Side-chain substitutions in a minibinder against an FAD-dependent oxidoreductase

The target is an FAD-dependent oxidoreductase, or possibly one domain of it.

Target sequence: MKRAKIKTLKQTAKNGLFSLVFENEDYSEFEKFILKFRDEADAVKDLNIILSYIEQMINGAGFLERYFRPEGKMKDNVCALPVVSGKLRLYCLRLSDSVLIAGGGGRKNTKTYDEDTNLNGYVISLQKLESLIQVEVKKGNIVIESGMIEGADDKIFEL

Starting binder sequence: MKKKIKKEDLYKVPEELAEEMIKDEDLTDEEILERTSDYYKKRGYDPKKDGHEFVIKLFAKLAKKEKRLKRKK

Here is the predicted structure of the unmutated complex.
């Protein structure tokens, strides 16, 4: 298991974007995704598409379900960007229309078992995170309201 | 006249901007955005009018952090 904290990336009056910072790492999963692909000529356009979706959602109506691909089993909130065709997938947890946790991601080249296994790992980690968050919500220790995850700032999640 | 910033280059932060920002270790997110926006405005791209303020700030923060981490090694 790895220990992680939730990091706020951007907060507007309505919407909040977050990501995960694992213990002993300098960058969140969202930042690692960007750093990996920003200098790859065959992927940077797909990266920019994902970033443009996120910017529109943060500054607009929020992280509405129609902007994402469903990636988990039925009845969970793990999903991916972009909804359109492309080379990259960024896996996310939609806690509400106003709260998005950006996880990790990679190339969608799905013809290799090892690459599919790595992408499935991001989905599993976000599914575990959702379960842990909901336990704390039931206890009253975390409140998800508007664009905020109240009570999560110092919480360590074992994923 | 300074080189204009194209939309396709928004995910790259110029080295000179990153070098300038690491001189102030305590820059807030707002100050990073302000300095980055001023840099881009002088080069023909106004983030408030042309969009992408989140992207521009994010890449500027990443560039500053990368340089800070390299100096600590």
């Amino acid at each position: 298991m790895k220990r992680a904290k939730i990091k706020t990336l951007k907060q507007t009056a309505k919407n909040g974007l977050f990501s995960l910072v694992f213990e002993n790492e300098d960058y969140s999963e969202f930042e690692k995704f960007i750093l990996k692909f920003r200098d790859e000529a065959d992927a940077v356009k797909d990266l920019n598409i994902i970033l443009s979706y996120i910017e529109q959602m943060i500054n607009g109506a929020g992280f509405l379900e129609r902007y994402f691909r469903p990636e988990g089993k039925m009845k969970d909130n793990v999903c991916a960007l972009p909804v359109v065709s492309g080379k990259l997938r960024l896996y996310c947890l939609r806690l509400s229309d106003s709260v998005l946790i950006a996880g990790g991601g990679g190339r969608k080249n799905t013809k290799t078992y090892d690459e599919d296994t790595n992408l499935n790992g991001y989905v599993i980690s976000l599914q575990k995170l959702e379960s842990l968050i909901q336990v704390e919500v039931k206890k009253g220790n975390i409140v998800i309201e508007s664009g905020m995850i109240e009570g999560a700032d110092d919480k360590i999640f074992e994923l | 006249m300074k080189k204009k910033i194209k939309k396709e280059d928004l995910y790259k932060v110029p080295e000179e901007l990153a070098e300038e920002m690491i001189k102030d270790e305590d820059l807030t997110d707002e100050e990073i955005l302000e300095r980055t926006s001023d840099y881009y405005k002088k080069r023909g791209y106004d983030p408030k009018k042309d969009g992408h303020e989140f992207v521009i700030k994010l890449f500027a923060k990443l560039a500053k952090k990368e340089k800070r981490l390299k100096r600590k090694k």

All structures and binding effects described here are computed, and none has been measured.

With the starting design as the baseline, what does Leu62Met do in the binder's fourth helix?

Result: Predicted affinity decreases. Leu62 rests against the target's Tyr27, Glu31 and Ile34. Methionine keeps the latter two and reaches the target's Leu35, but gives up Tyr27. Both side chains are hydrophobic, so the difference probably lies in shape.

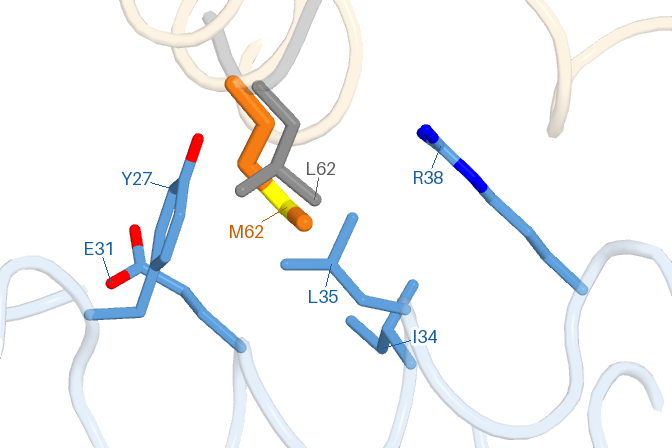
Leu62Met, with the old side chain in gray, the new one in orange, and target residues Tyr27, Glu31, Ile34, Leu35 and Arg38 in blue. Here and below, any dashes link polar atoms that lie close in one sampled model; some don't hold up in repeat predictions, and the text doesn't count them.

How does Phe54Ile fare, trading a ring for a smaller branched group early in the same helix?

Result: The calculation strongly disfavors it. Phe54 nestles among the target's Lys10, Leu17, Phe30, Ile54, Glu55 and Ile58, and its backbone hydrogen-bonds to that glutamate. The mutant cannot be placed reliably on the target, which suggests that hydrophobicity alone cannot replace the broad ring.

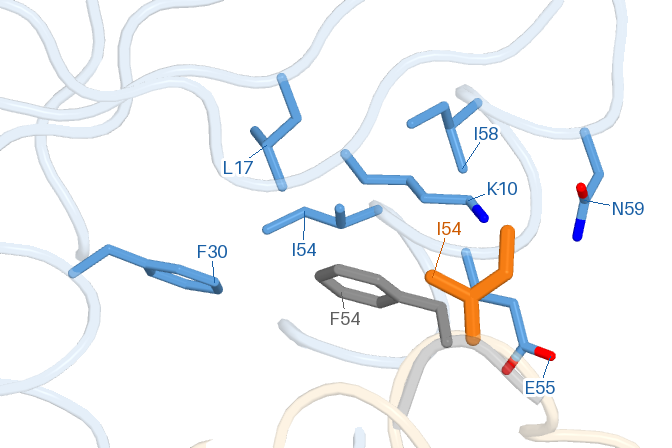
Phe54Ile among target residues including Lys10, Leu17, Phe30, Ile54, Glu55 and Ile58.

What happens when Leu58Ile, a turn further along, moves a branch closer to the backbone?

Result: The modelled interface deteriorates. Leucine lies against the target's Phe30 and Ile34, whereas isoleucine only grazes Ile34. Its bulk apparently does not extend far enough toward this hydrophobic patch.

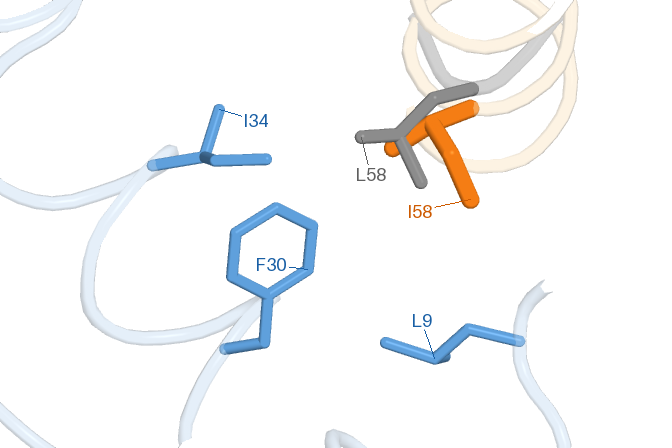
Leu58Ile beside target residues Leu9, Phe30 and Ile34.

What comes of Phe59Lys, which places a flexible, positively charged chain in the fourth helix?

Result: Predicted affinity decreases sharply. Phe59 contacts the target's Ile34, Arg38 and Leu51, and with lysine no dependable binding arrangement emerges. A likely reason is that it covers the hydrophobic residues poorly while bringing a like charge toward the arginine.

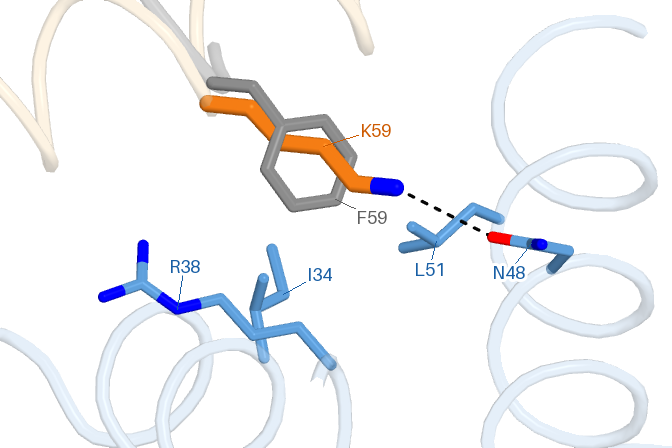
Phe59Lys with target residues Ile34, Arg38, Asn48 and Leu51.

What is the effect of Glu15Asp, which shortens an acidic side chain in the second helix?

Result: It is favored by the calculation and becomes the baseline for the mutants that follow. Neither side chain has a lasting contact with the target. Elsewhere, binder Glu53 loses its backbone hydrogen bond to target Glu55, and binder Phe54 leaves target Phe30. These contacts do not explain the gain.

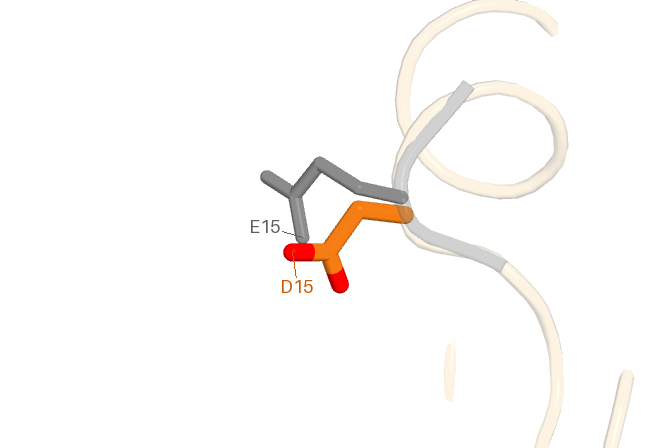
Glu15Asp, with no target residue near enough to be drawn.

How does the design respond to His52Asn, in the loop just before the fourth helix?

Result: The substitution is computed to be unfavorable. His52 both hydrogen-bonds to the target's Glu55 and leans against it, while asparagine hardly reaches it. Other contacts shift both ways: binder Phe59 gains target Arg38, for example, and binder Tyr11 loses target Leu51. The looser hold on the glutamate is a plausible cost.

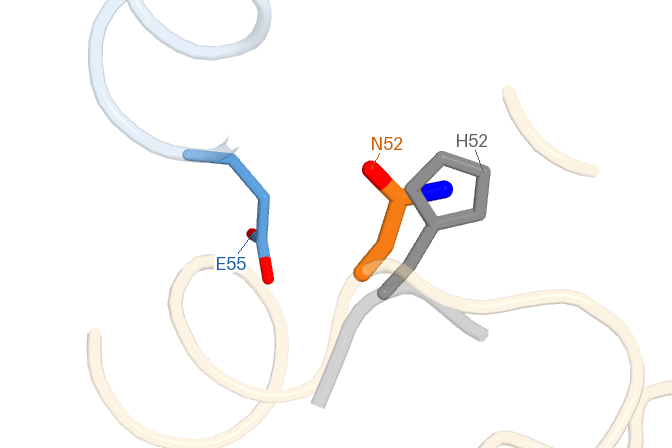
His52Asn next to target residue Glu55.

What if Phe54His keeps a ring in the fourth helix but makes it polar?

Result: Predicted affinity falls steeply. In this baseline Phe54 touches the target's Lys10, Leu17, Ile54 and Glu55, but the mutant's placement is uncertain. Taken with the isoleucine mutant, this suggests that the site needs a side chain that is both broad and nonpolar.

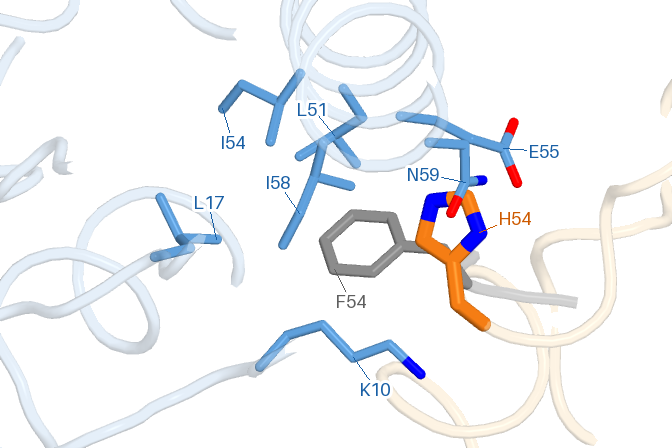
Phe54His laid onto the earlier design's pose, with target residues including Lys10, Leu17, Ile54, Glu55 and Ile58.

In the first helix, what follows when Tyr11Asn exchanges a phenol for a small amide?

Result: The calculation disfavors the mutant. Tyr11 sits against the target's Asn48 and Leu51, whereas asparagine only brushes the target's Arg38, Val44 and Asn48. It seems too short to cover the same surface, and gains elsewhere, such as binder Phe59 meeting target Arg38, do not compensate.

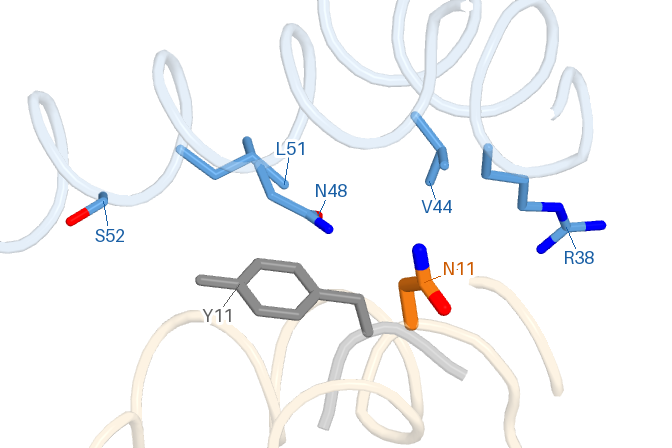
Tyr11Asn with target residues Arg38, Val44, Asn48, Leu51 and Ser52.

What does the charge reversal Glu66Lys do late in the fourth helix?

Result: It is computed to be highly unfavorable. Glu66 forms a salt bridge with the target's Arg38 and touches its Leu35. The mutant yields no trustworthy complex, plausibly because attraction to the arginine turns into repulsion.

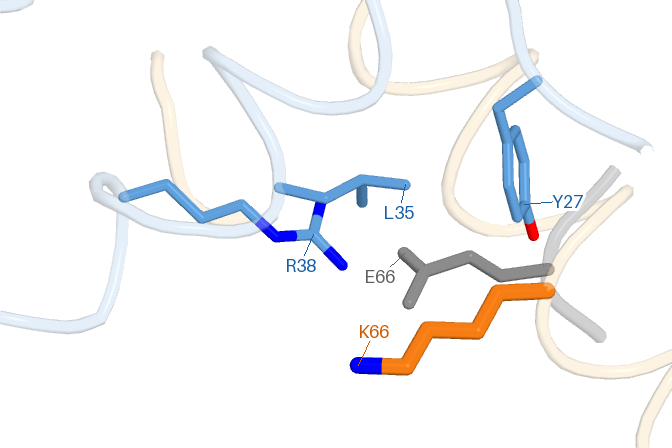
Glu66Lys near target residues Tyr27, Leu35 and Arg38.

And Asp38Glu, which lengthens an acidic side chain in the third helix?

Result: Predicted affinity is essentially unchanged, and the baseline keeps Asp38. Neither residue engages the target consistently, so the extra methylene presumably has little to act on.

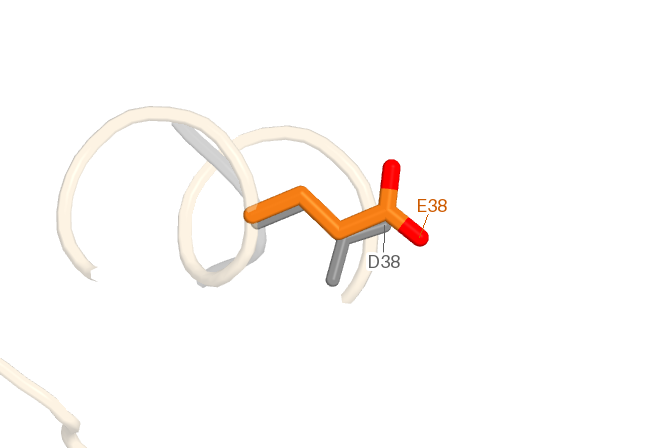
Asp38Glu, with no target residue within drawing distance.

What happens when Tyr11Phe removes only a hydroxyl from the first helix?

Result: The modelled interface deteriorates. Phenylalanine stays against the target's Asn48 but loses its Leu51, while binder Glu66 picks up target Tyr27. The hydroxyl makes no steady hydrogen bond to the target in the baseline, so it may instead help to position the ring.

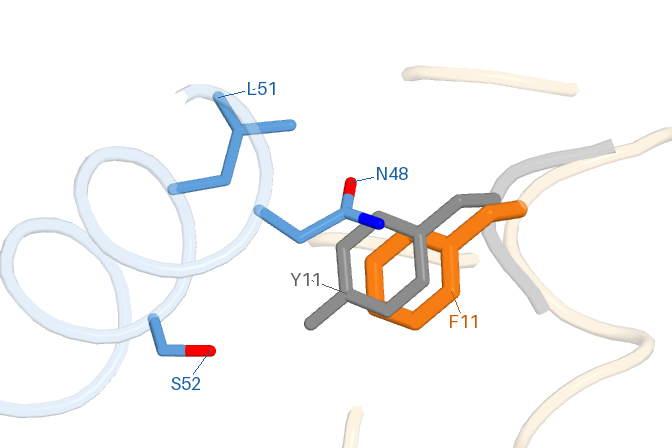
Tyr11Phe beside target residues Asn48, Leu51 and Ser52.

How does an aliphatic side chain, Tyr11Leu, fare at the same position?

Result: Predicted affinity decreases. Leucine settles against the target's Val44, Leu47 and Asn48, and binder His52 gains contacts with target Asn48 and Ser52 but stops leaning on target Glu55. Like asparagine and phenylalanine, leucine misses the target's Leu51, which may be the contact that matters here.

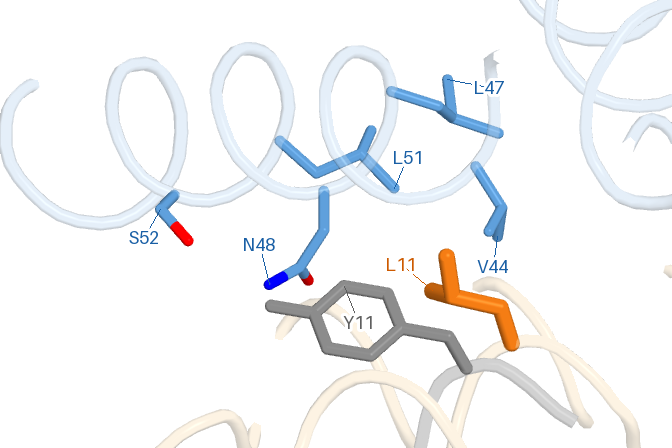
Tyr11Leu with target residues Val44, Leu47, Asn48, Leu51 and Ser52.

What does Leu62Met do in the fourth helix now that the baseline carries Asp15?

Result: This time the calculation disfavors it heavily. Leu62 in this baseline already reaches the target's Leu35 as well as Tyr27, Glu31 and Ile34, so methionine gives up Tyr27 without gaining a partner. Binder Lys65 also loses its salt bridge to target Glu31, and binder Tyr11 slips from target Leu51 to Val44. Together these losses may account for the larger penalty.

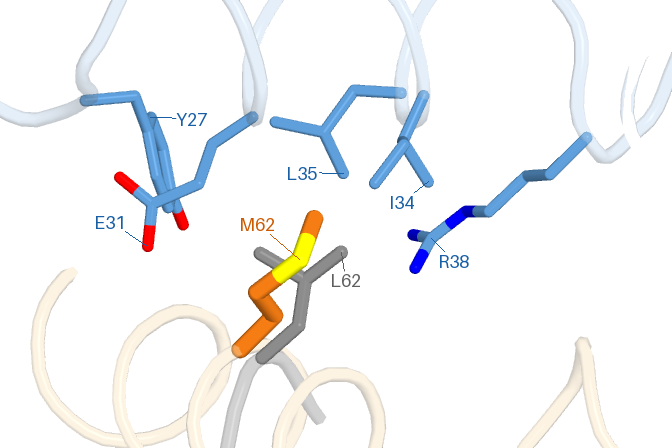
Leu62Met among target residues Tyr27, Glu31, Ile34, Leu35 and Arg38.

What is the effect of Leu58Phe, which adds an aromatic ring to the fourth helix?

Result: The calculation is about neutral, and Leu58 stays in the baseline. Phenylalanine preserves the contacts with the target's Phe30 and Ile34, which isoleucine did not. However, binder Phe54 loses target Leu17 and Ile54, and binder Leu62 loses target Ile34. Any benefit of the larger ring may be offset by unsettling its neighbors.

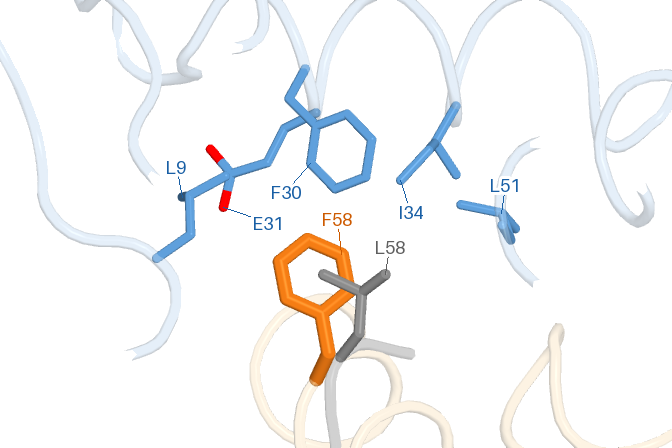
Leu58Phe with target residues Leu9, Phe30, Glu31, Ile34 and Leu51.

What about Glu53Asp, a shorter acid at the start of the fourth helix?

Result: The modelled interface deteriorates markedly. Either residue only skims the target's Glu55, and the mutant even gains hydrogen bonds, from binder Lys7 to target Ser52 and from binder Glu8 and Tyr11 to target Asn48. The contacts leave this large loss unexplained.

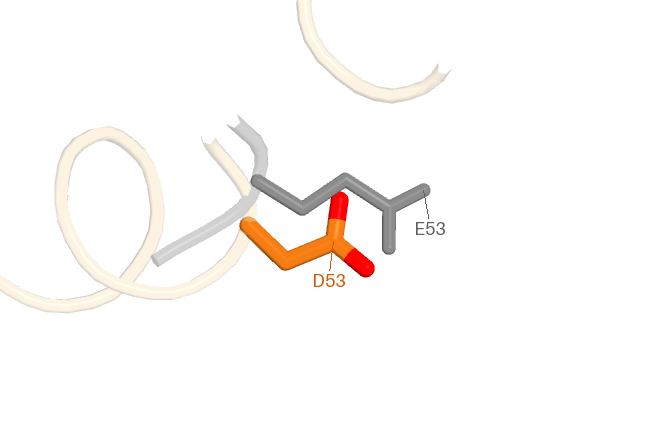
Glu53Asp, with no target residue close enough to appear.

How does Leu62Phe fare, with a rigid ring in the middle of that helix?

Result: Predicted affinity decreases greatly. Leucine fits among the target's Tyr27, Glu31, Ile34 and Leu35, but the mutant finds no convincing position on the target. Since methionine also scores below leucine here, the site appears to select for shape as well as hydrophobicity.

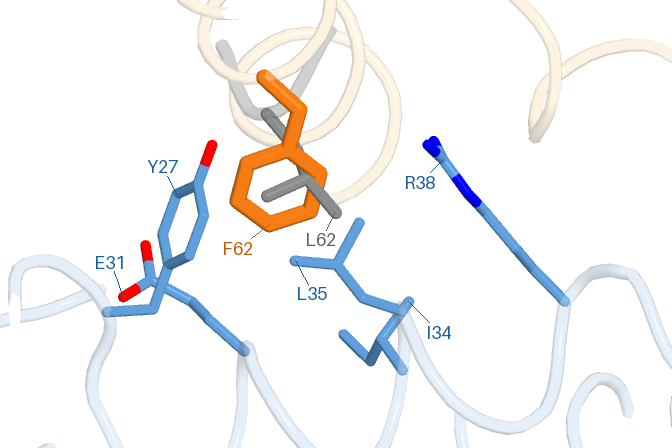
Leu62Phe beside target residues Tyr27, Glu31, Ile34, Leu35 and Arg38.

What happens when Glu66Ser puts a small, neutral side chain late in the fourth helix?

Result: It is strongly disfavored by the calculation, and the bound arrangement becomes uncertain. Serine cannot replace glutamate's salt bridge to the target's Arg38 and is probably too short to reach its Leu35. Because serine adds no repulsion, losing the glutamate may also explain much of the lysine result.

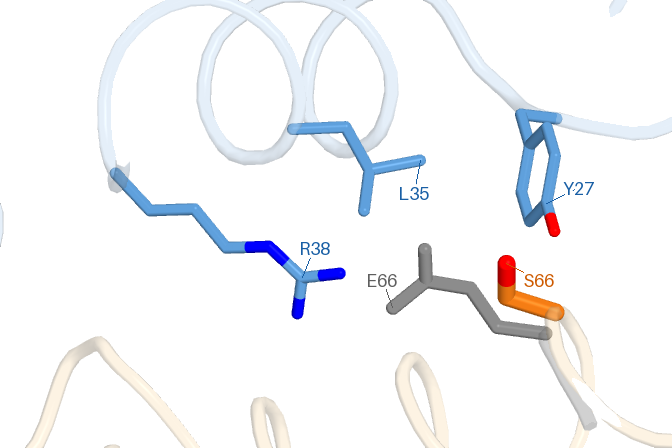
Glu66Ser with target residues Tyr27, Leu35 and Arg38.

What does Leu62Arg do, bringing a long, positively charged chain to the middle of the helix?

Result: The substitution is computed to be very unfavorable. Arginine could in principle pair with the target's Glu31, but no reliable complex is predicted. Leucine's other partners on the target, Tyr27, Ile34 and Leu35, are largely nonpolar and seem to prefer its compact hydrocarbon branch.

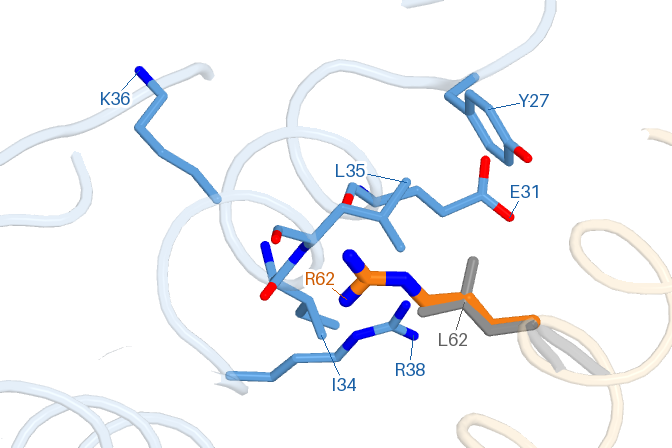
Leu62Arg laid onto the earlier design's pose, with target residues including Tyr27, Glu31, Ile34 and Leu35.

What comes of Lys57Glu, a charge reversal early in the fourth helix?

Result: Predicted affinity increases, and the substitution joins the baseline. Lys57 lies close to the target's Lys10, a like charge, whereas glutamate rests against that lysine and forms a salt bridge with it. Binder Lys61 also gains a hydrogen bond to the backbone of target Leu9, binder Phe54 regains target Ile58, and binder Glu66 meets target Tyr27. Turning repulsion into attraction is the likely cause.

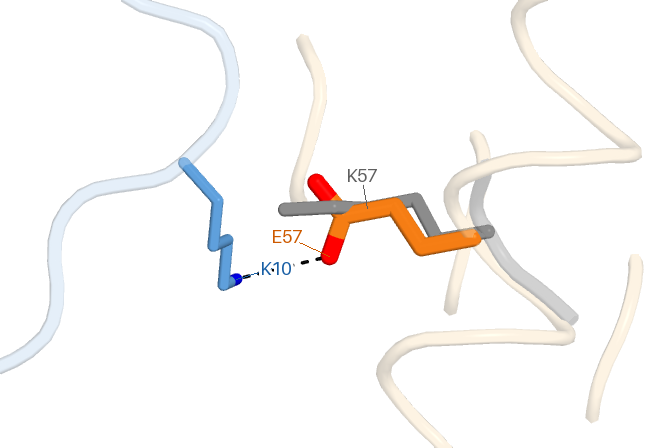
Lys57Glu next to target residue Lys10.

The best design overall is Glu15Asp/Lys57Glu. The calculation favors it strongly over the starting design, and its interface is predicted with confidence.

Final binder sequence: MKKKIKKEDLYKVPDELAEEMIKDEDLTDEEILERTSDYYKKRGYDPKKDGHEFVIELFAKLAKKEKRLKRKK

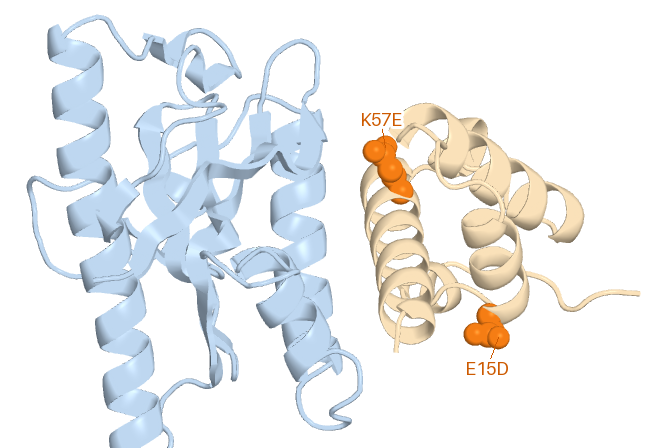
The whole final complex, with the target in pale blue, the binder in pale orange, and the Glu15Asp/Lys57Glu side chains as orange spheres.

What, then, does this target want from a binder? The predictions favor a helix with a closely fitted hydrophobic face. On the binder, that means a broad nonpolar ring at 54 for the target's Leu17, Ile54 and Ile58, and another at 59 for the target's Ile34 and Leu51. Position 58 takes leucine or phenylalanine against the target's Phe30 and Ile34, while 62 prefers leucine, which spans the target's Tyr27, Glu31, Ile34 and Leu35.

Around that face, the predictions favor glutamates at binder positions 57 and 66, opposite the target's Lys10 and Arg38. They also favor keeping binder His52 by target Glu55, and binder Tyr11 against target Asn48 and Leu51. The binder's Asp15 and Glu53 are preferred for reasons the contacts do not reveal. The changes to avoid, by these calculations, are polar or charged groups on the hydrophobic face, lysines opposite the target's Lys10 and Arg38, and seemingly conservative substitutions that surrender contact with the target's Tyr27, Leu51 or the patch formed by Phe30 and Ile34.